Scientist: The target is the bacterial putative regulatory protein J6B35_06310: MKLVNIGFGNLINADRVVAVISPESAPAKRMIQECKERAQLIDATHGRKTKGVIITDSDNVVLSFLTAEQLLARFNDQKGGQGFGFEE

The starting nanobody, numbered sequentially, is: EVQLVESGGGQVETGGSLRLSCQASGSTSGIALMAWFRQRPGKEREFVATILIRGRLTTYGSSVKGRFTISRDNAKSTVYLQMNSLKPEDTAVYYCYAIKNLRESWGQGTQVTVSS

Modelled complex:
């Protein structure tokens, strides 16, 4: 199990992350809203602007003030490269 | 660079069904999600549906929820849009969309025409 700090000491298990995206795209905005309505949104920004969106294997969306690029870099270090997308 | 190719468009009567496919090719690792957008005549491009390439989360635009289903076949690097109970207002060019390594890519579009 590899824990990654996603801001303010909030730790997430990198093995449970299935996607990291920017909050700016229409798909991201829709996912955030739907997860909020279903109580599956975890706000780890502590009031700061959301700059990165993490999606977990439990269908939760986690918001971070770290950019998607910063998050990907941290998760890629733990996953040994690009562990997202179609075939690995 | 990822390339997206749509297929399955065509003409169908009101109440009918069509299934769109979008195959991703080139460098497909790192694709976080794929989606469908559409552009109806005289309208701006609008969101239709999205699916994570890993995980189960899907979302839909309000005008298609309950009628359209997005799905994927990861072995074929392909996503599908099953469109049921089609209406004339579903007539549009449907575009495939992907986010790979935080960059968006678009397909060329496929025409769907729903006749009365």
């Amino acid at each position: 199990m590899k824990l990654v700090n996603i801001g303010f000491g909030n730790l997430i298990n990198a093995d449970r992350v299935v996607a990291v995206i920017s909050p700016e795209s229409a798909p991201a905005k829709r996912m955030i809203q739907e997860c909020k309505e279903r109580a599956q949104l975890i706000d780890a920004t502590h009031g700061r602007k959301t700059k990165g969106v993490i999606i977990t294997d439990s269908d939760n969306v986690v918001l971070s003030f770290l950019t998607a690029e910063q998050l990907l870099a941290r998760f890629n270090d733990q996953k040994g490269g690009q562990g997202f997308g179609f075939e690995e | 660079e990822v390339q997206l190719v749509e297929s399955g468009g065509g003409q169908v009567e009101t109440g009918g069904s069509l299934r769109l496919s979008c195959q991703a090719s080139g460098s497909t690792s790192g694709i976080a999600l794929m989606a469908w957008f559409r552009q109806r005549p005289g309208k701006e491009r609008e969101f239709v549906a999205t699916i994570l390439i890993r995980g189960r989360l899907t979302t839909y635009g309000s005008s298609v929820k309950g009628r359209f289903t997005i799905s994927r076949d990861n072995a074929k690097s392909t996503v599908y849009l099953q469109m049921n109970s089609l209406k004339p207002e579903d007539t549009a060019v449907y575009y495939c969309y992907a986010i790979k390594n935080l960059r968006e890519s678009w397909g060329q579009g496929t025409q769907v025409t729903v006749s009365s």

Colleague: All structures and outcomes here are computed predictions, untested by experiment.

Scientist: Does L52Y/R54W/Y97I make the predicted association less stable?

Colleague: Yes, far less, with no reliable pose. Originally, binder Leu52 rests on target Met31 and Ile55, Arg54 forms a salt bridge with target Glu88, and Tyr97 contacts target Pro27. Any of the three replacements could be responsible, and the starting design remains our template.

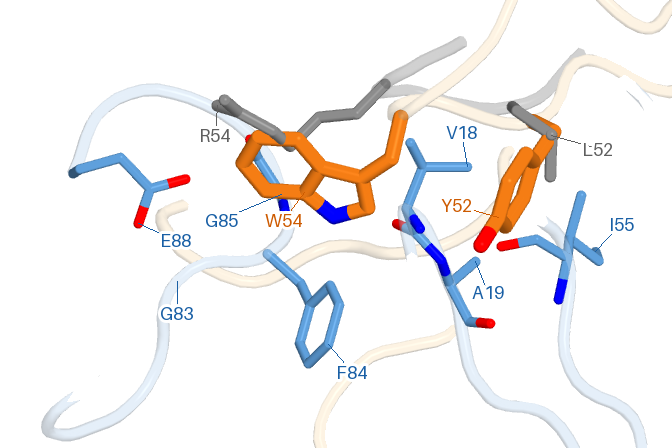
L52Y and R54W laid onto the earlier pose near target Ile55 and Glu88, with old side chains gray, new ones orange and target residues blue. Here and below, any dashes link polar atoms that lie close in one sampled model; the discussion ignores those that don't recur across predictions.

Scientist: Is the L57F variant predicted to bind more strongly or more weakly than the template?

Colleague: Neither; it binds about equivalently. In CDR2, the ring keeps leucine's contacts with target Met31 and Cys35 and adds Glu34 and Asp59. Binder Arg56 and Thr59 lose packing, which may offset that. Leucine stays.

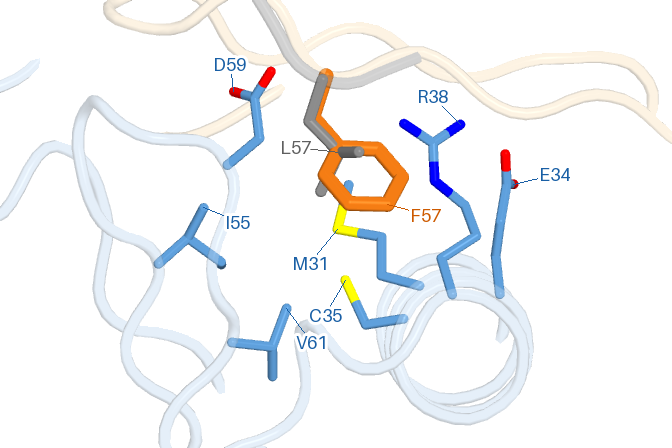
L57F beside target Met31, Glu34, Cys35 and Asp59.

Scientist: Tell me if I31Y/L33I/R54G compromises predicted binding.

Colleague: Yes, severely, and no dependable pose emerges. In the template, binder Ile31 lies against target Phe86, and Leu33 against target Ile21 and Pro27. Glycine also removes the side chain that reaches target Glu88, but the three effects can't be separated.

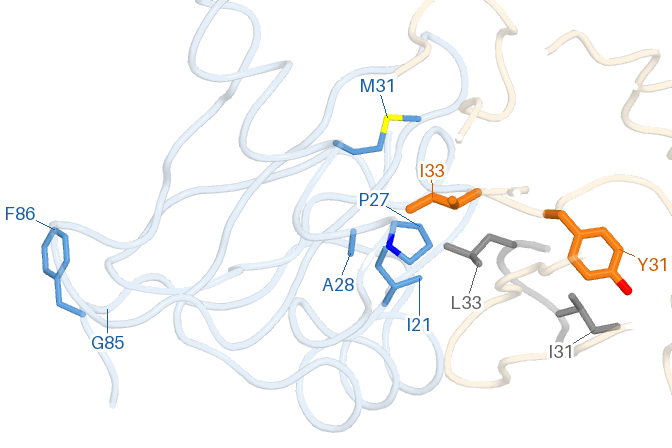
L33I and I31Y near target Ile21, Pro27 and Phe86.

Scientist: Is the effect of L33V on predicted affinity positive, negative, or null?

Colleague: Essentially null. Valine at this CDR1 position still reaches target Ile21 and Pro27, so a smaller hydrophobic group seems sufficient. Binder Arg54 loses its salt bridge at no evident net cost. The template is unchanged.

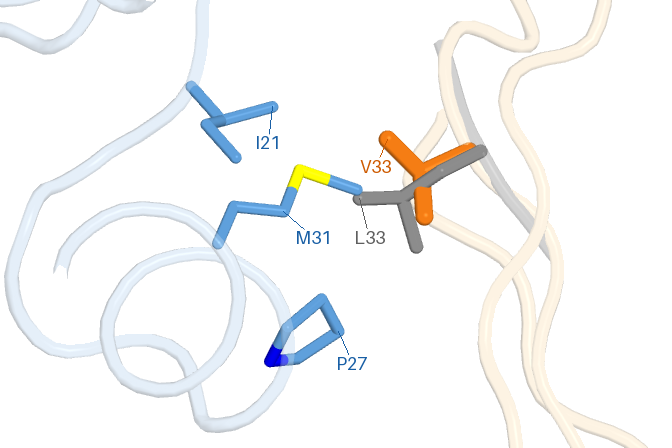
L33V beside target Ile21, Pro27 and Met31.

Scientist: Does A32K/R56H/T59Y destabilize the modelled complex?

Colleague: Yes, greatly; the binder has no convincing placement. Its Ala32 only grazes the target strand at Ala19 to Ile21, Arg56 pairs with target Asp59, and Thr59 sits on the helix bearing target Arg30, Met31 and Glu34. Crowding or the lost charge pair could each explain it.

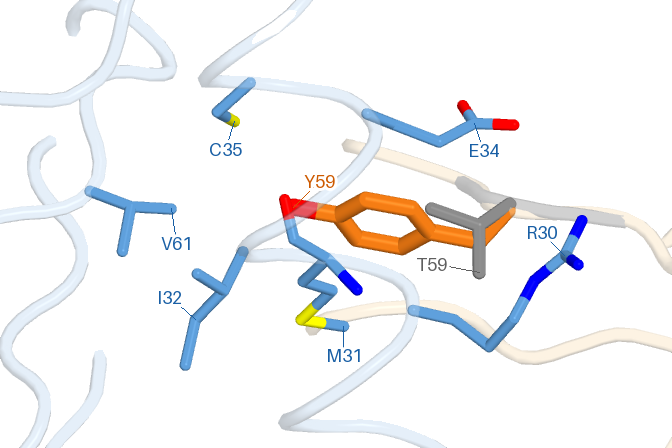
T59Y laid onto the earlier pose near target Arg30, Met31 and Glu34.

Scientist: Which describes R54Y in the predictions, a stronger binder or a weaker one?

Colleague: A much weaker one, without a credible pose. Binder Arg54 lies along the target's tail at Phe84 and Gly85 and pairs with Glu88. This lone replacement suggests that a rigid, neutral ring is a poor substitute for a flexible, positive side chain there.

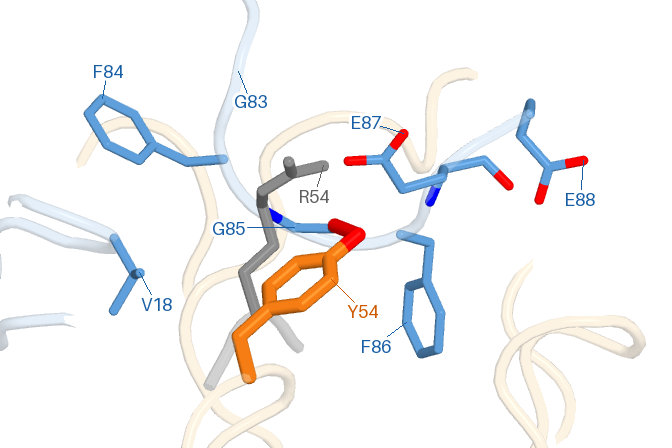
R54Y near target Phe84, Gly85 and Glu88.

Scientist: Tell me whether T28L/I53L/R54A is expected to compromise binding.

Colleague: Yes, heavily, again with no settled pose. Binder Thr28 only brushes target Phe86, while Ile53 packs against Gly85 and Phe86. Losing Arg54 is a plausible cause given R54Y, though the other replacements may contribute.

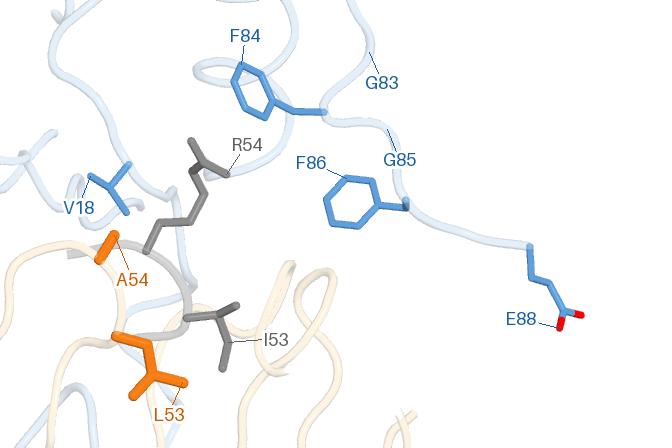
R54A and I53L near target Gly85, Phe86 and Glu88.

Scientist: What is the computed effect of L52V on affinity?

Colleague: Positive, so this becomes the template. Valine keeps target Ile55 and gives up Met31, while binder Ile99 gains target Ile21. The Arg54 salt bridge disappears. The contacts don't clearly explain the gain, but a compact side chain may let CDR2 seat better.

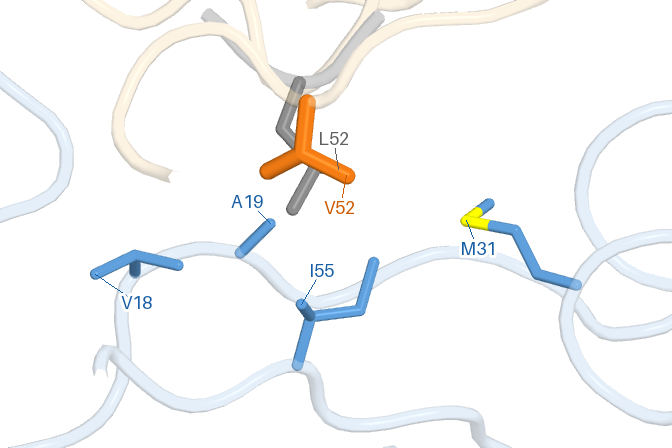
L52V near target Met31 and Ile55.

Scientist: Does S29N/G30A/L57Y make the predicted association less stable?

Colleague: Yes, despite new hydrogen bonds from binder Asn29 to target Glu88, Ala30 to the target Phe84 backbone, and Tyr57 to the target Met31 backbone. Binder Arg56 loses its backbone bond to target Asp59. Polar groups must shed water to pair, so extra bonds needn't help. The template stands.

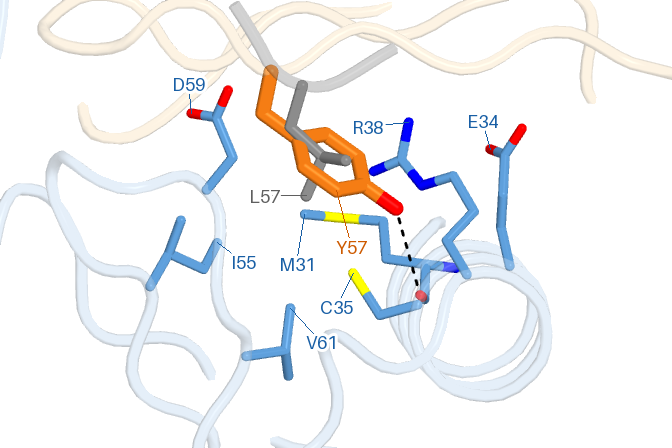
L57Y beside target Met31, Cys35 and Asp59.

Scientist: Is V52T modelled as a stronger binder or a weaker one?

Colleague: Far weaker, with no trustworthy pose. Threonine has nearly valine's shape but swaps a methyl for a hydroxyl. Since binder Val52 presses on target Ile55, the likely problem is a polar group in a greasy spot.

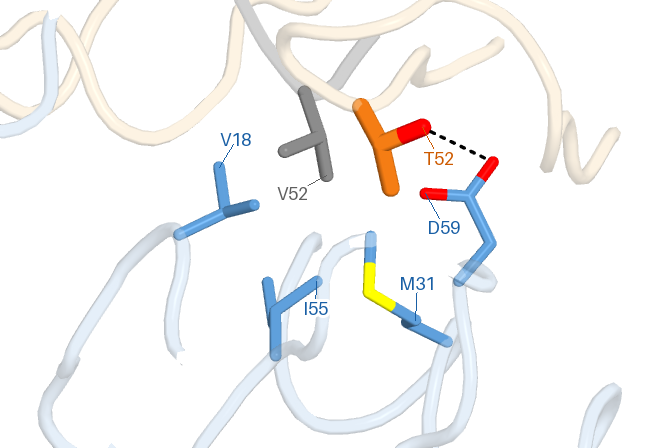
V52T near target Val18, Met31 and Ile55.

Scientist: Tell me if L57V compromises computed binding.

Colleague: Yes, it does. Binder Leu57 spans target Met31, Cys35 and Asp59, whereas valine no longer reaches Cys35. This position seems to need more length, so leucine remains.

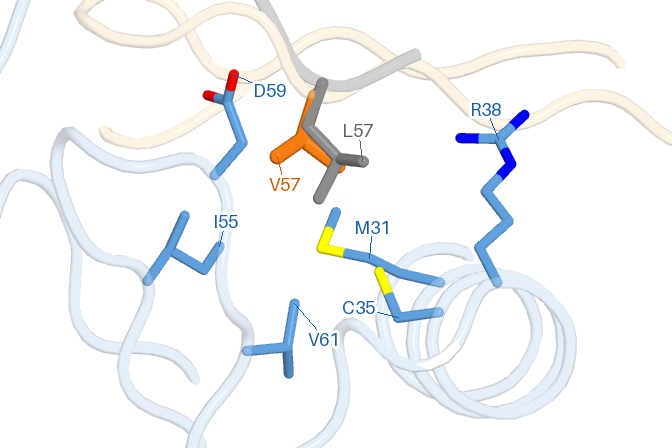
L57V near target Met31, Cys35 and Asp59.

Scientist: Is the expected effect of I31V on affinity positive, negative, or null?

Colleague: Positive, and it carries forward. In this template, binder Ile31 has no persistent target contact. Val31 packs against target Phe86, and both it and binder Gly30 make backbone hydrogen bonds to target Gly85. The smaller side chain may let CDR1 lie closer to the tail.

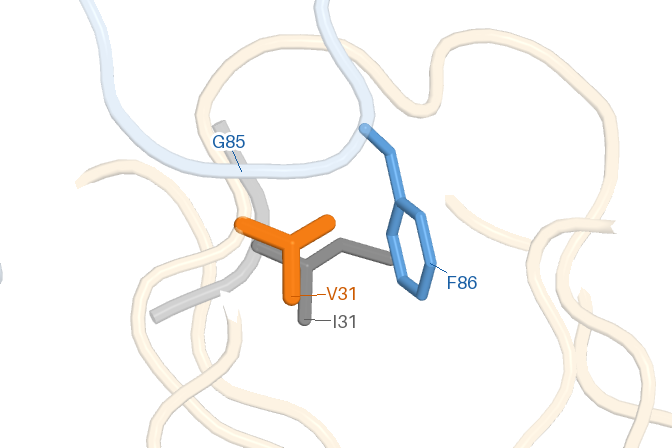
I31V beside target Gly85 and Phe86.

Scientist: Does V31L/R54K/T59V make the modelled association less stable?

Colleague: No, it becomes more stable, and this is the new template. Binder Lys54 keeps arginine's contact with target Val18 and restores the Glu88 salt bridge, though it leaves Phe84 and Gly85. Binder Val59 adds target Arg30 to Met31 and Glu34. Leu31 makes no lasting contact, and the CDR1 bonds to target Gly85 vanish, so they appear dispensable. This variant alone can't apportion the credit.

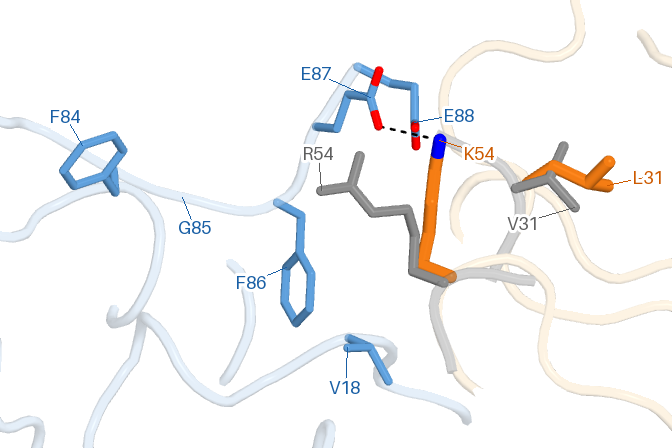
R54K and V31L near target Val18, Phe86 and Glu88.

Scientist: Should we expect G30L/L57F/Y97F to bind more strongly or more weakly?

Colleague: More weakly, so the template holds. Binder Leu30 engages target Gly83 and Phe84, and Phe57 spreads onto target Met31, Ile55 and Val61. However, binder residues 56 and 57 lose their backbone bonds to target Asp59, and Phe97 lacks the hydroxyl that bonds to the target Ala26 backbone. L57F alone was neutral earlier, which casts some suspicion on the other two.

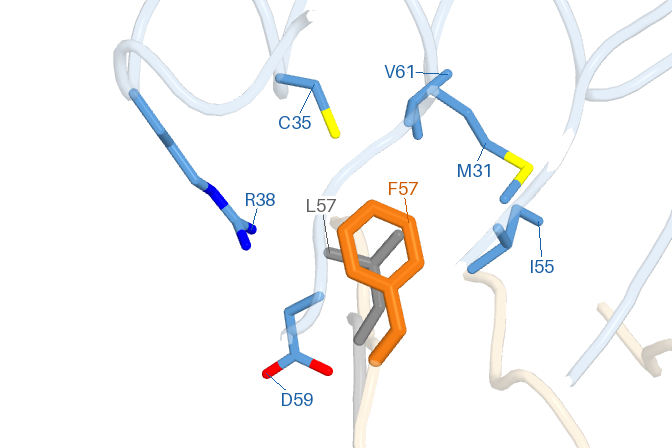
L57F among target Met31, Cys35, Ile55, Asp59 and Val61.

Scientist: Tell me if I99P compromises predicted binding.

Colleague: Yes, badly. Ile99 in CDR3 packs against target Ile21, while proline merely skims target Ser25, and binder Tyr97 loses its bond to target Ala26. Proline probably both removes hydrophobic contact and distorts the loop.

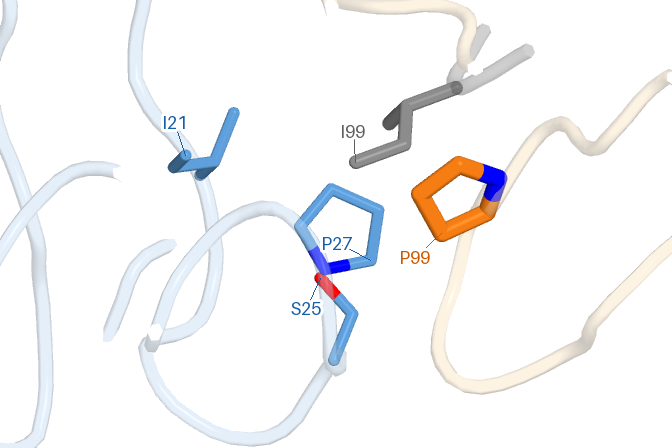
I99P near target Ile21, Ser25 and Pro27.

Scientist: How does L57A affect predicted affinity?

Colleague: Very negatively. Alanine gives up leucine's packing on target Cys35 and Asp59 and hardly reaches anything. The backbone bonds from binder residues 56 and 57 to target Asp59 go, as does the one from Thr58 to target Arg38. Leucine's bulk may hold this stretch in place, consistent with the milder loss for valine.

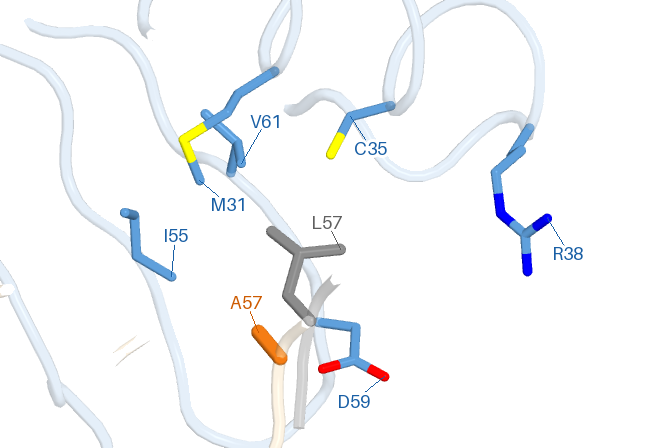
L57A near target Cys35, Arg38, Ile55 and Asp59.

Scientist: Does V59T make the computed association less stable?

Colleague: Yes, much less. Threonine keeps target Met31 and Glu34 but loses Arg30, and binder Tyr97 and Glu104 both lose their bonds to target Ala26. This reversal isolates valine's value in the template. Its methyl probably suits methionine and the hydrocarbon stems of the charged helix residues better than a hydroxyl does.

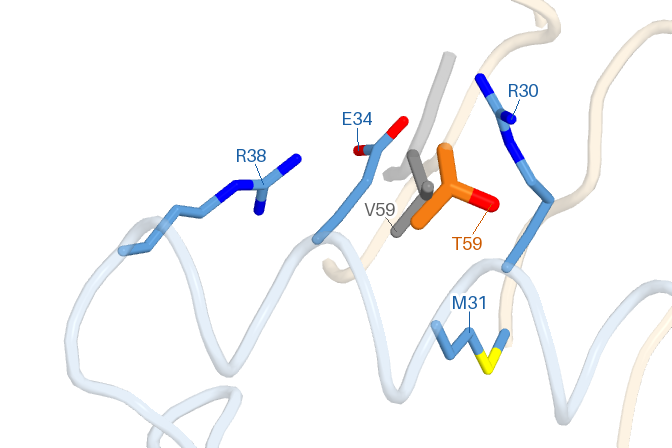
V59T beside target Arg30, Met31 and Glu34.

Scientist: Which design is best overall, then?

Colleague: The V31L/R54K/T59V variant, which differs from the start by I31L/L52V/R54K/T59V. It is predicted to bind far better than the start, with a confidently modelled interface.

Its sequence is: EVQLVESGGGQVETGGSLRLSCQASGSTSGLALMAWFRQRPGKEREFVATIVIKGRLTVYGSSVKGRFTISRDNAKSTVYLQMNSLKPEDTAVYYCYAIKNLRESWGQGTQVTVSS

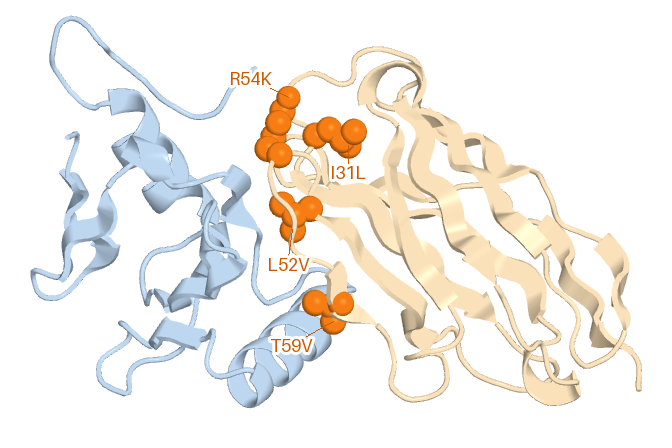
The final complex, with the target pale blue, the binder pale orange and side chains that differ from the start as orange spheres.

Scientist: What does this target want from a binder?

Colleague: The predictions favor hydrophobic side chains of the right size along CDR2: valine at 52 against target Ile55, leucine at 57 against target Cys35 and Asp59, and valine at 59 on the helix at target Arg30, Met31 and Glu34. They also favor a flexible, positive residue at 54 near target Val18 and Glu88, although its salt bridge comes and goes.

Binder Leu33, Ile99 and Leu102 cover target Ile21. Framework Phe37 and Phe47 join Tyr97 around target Pro27, and Tyr97 and Glu104 hydrogen-bond to the target Ala26 backbone.

The predictions argue against threonine at binder positions 52 and 59, short side chains at 57, tyrosine at 54 and proline at 99. Extra rings or hydrogen bonds don't by themselves improve predicted binding.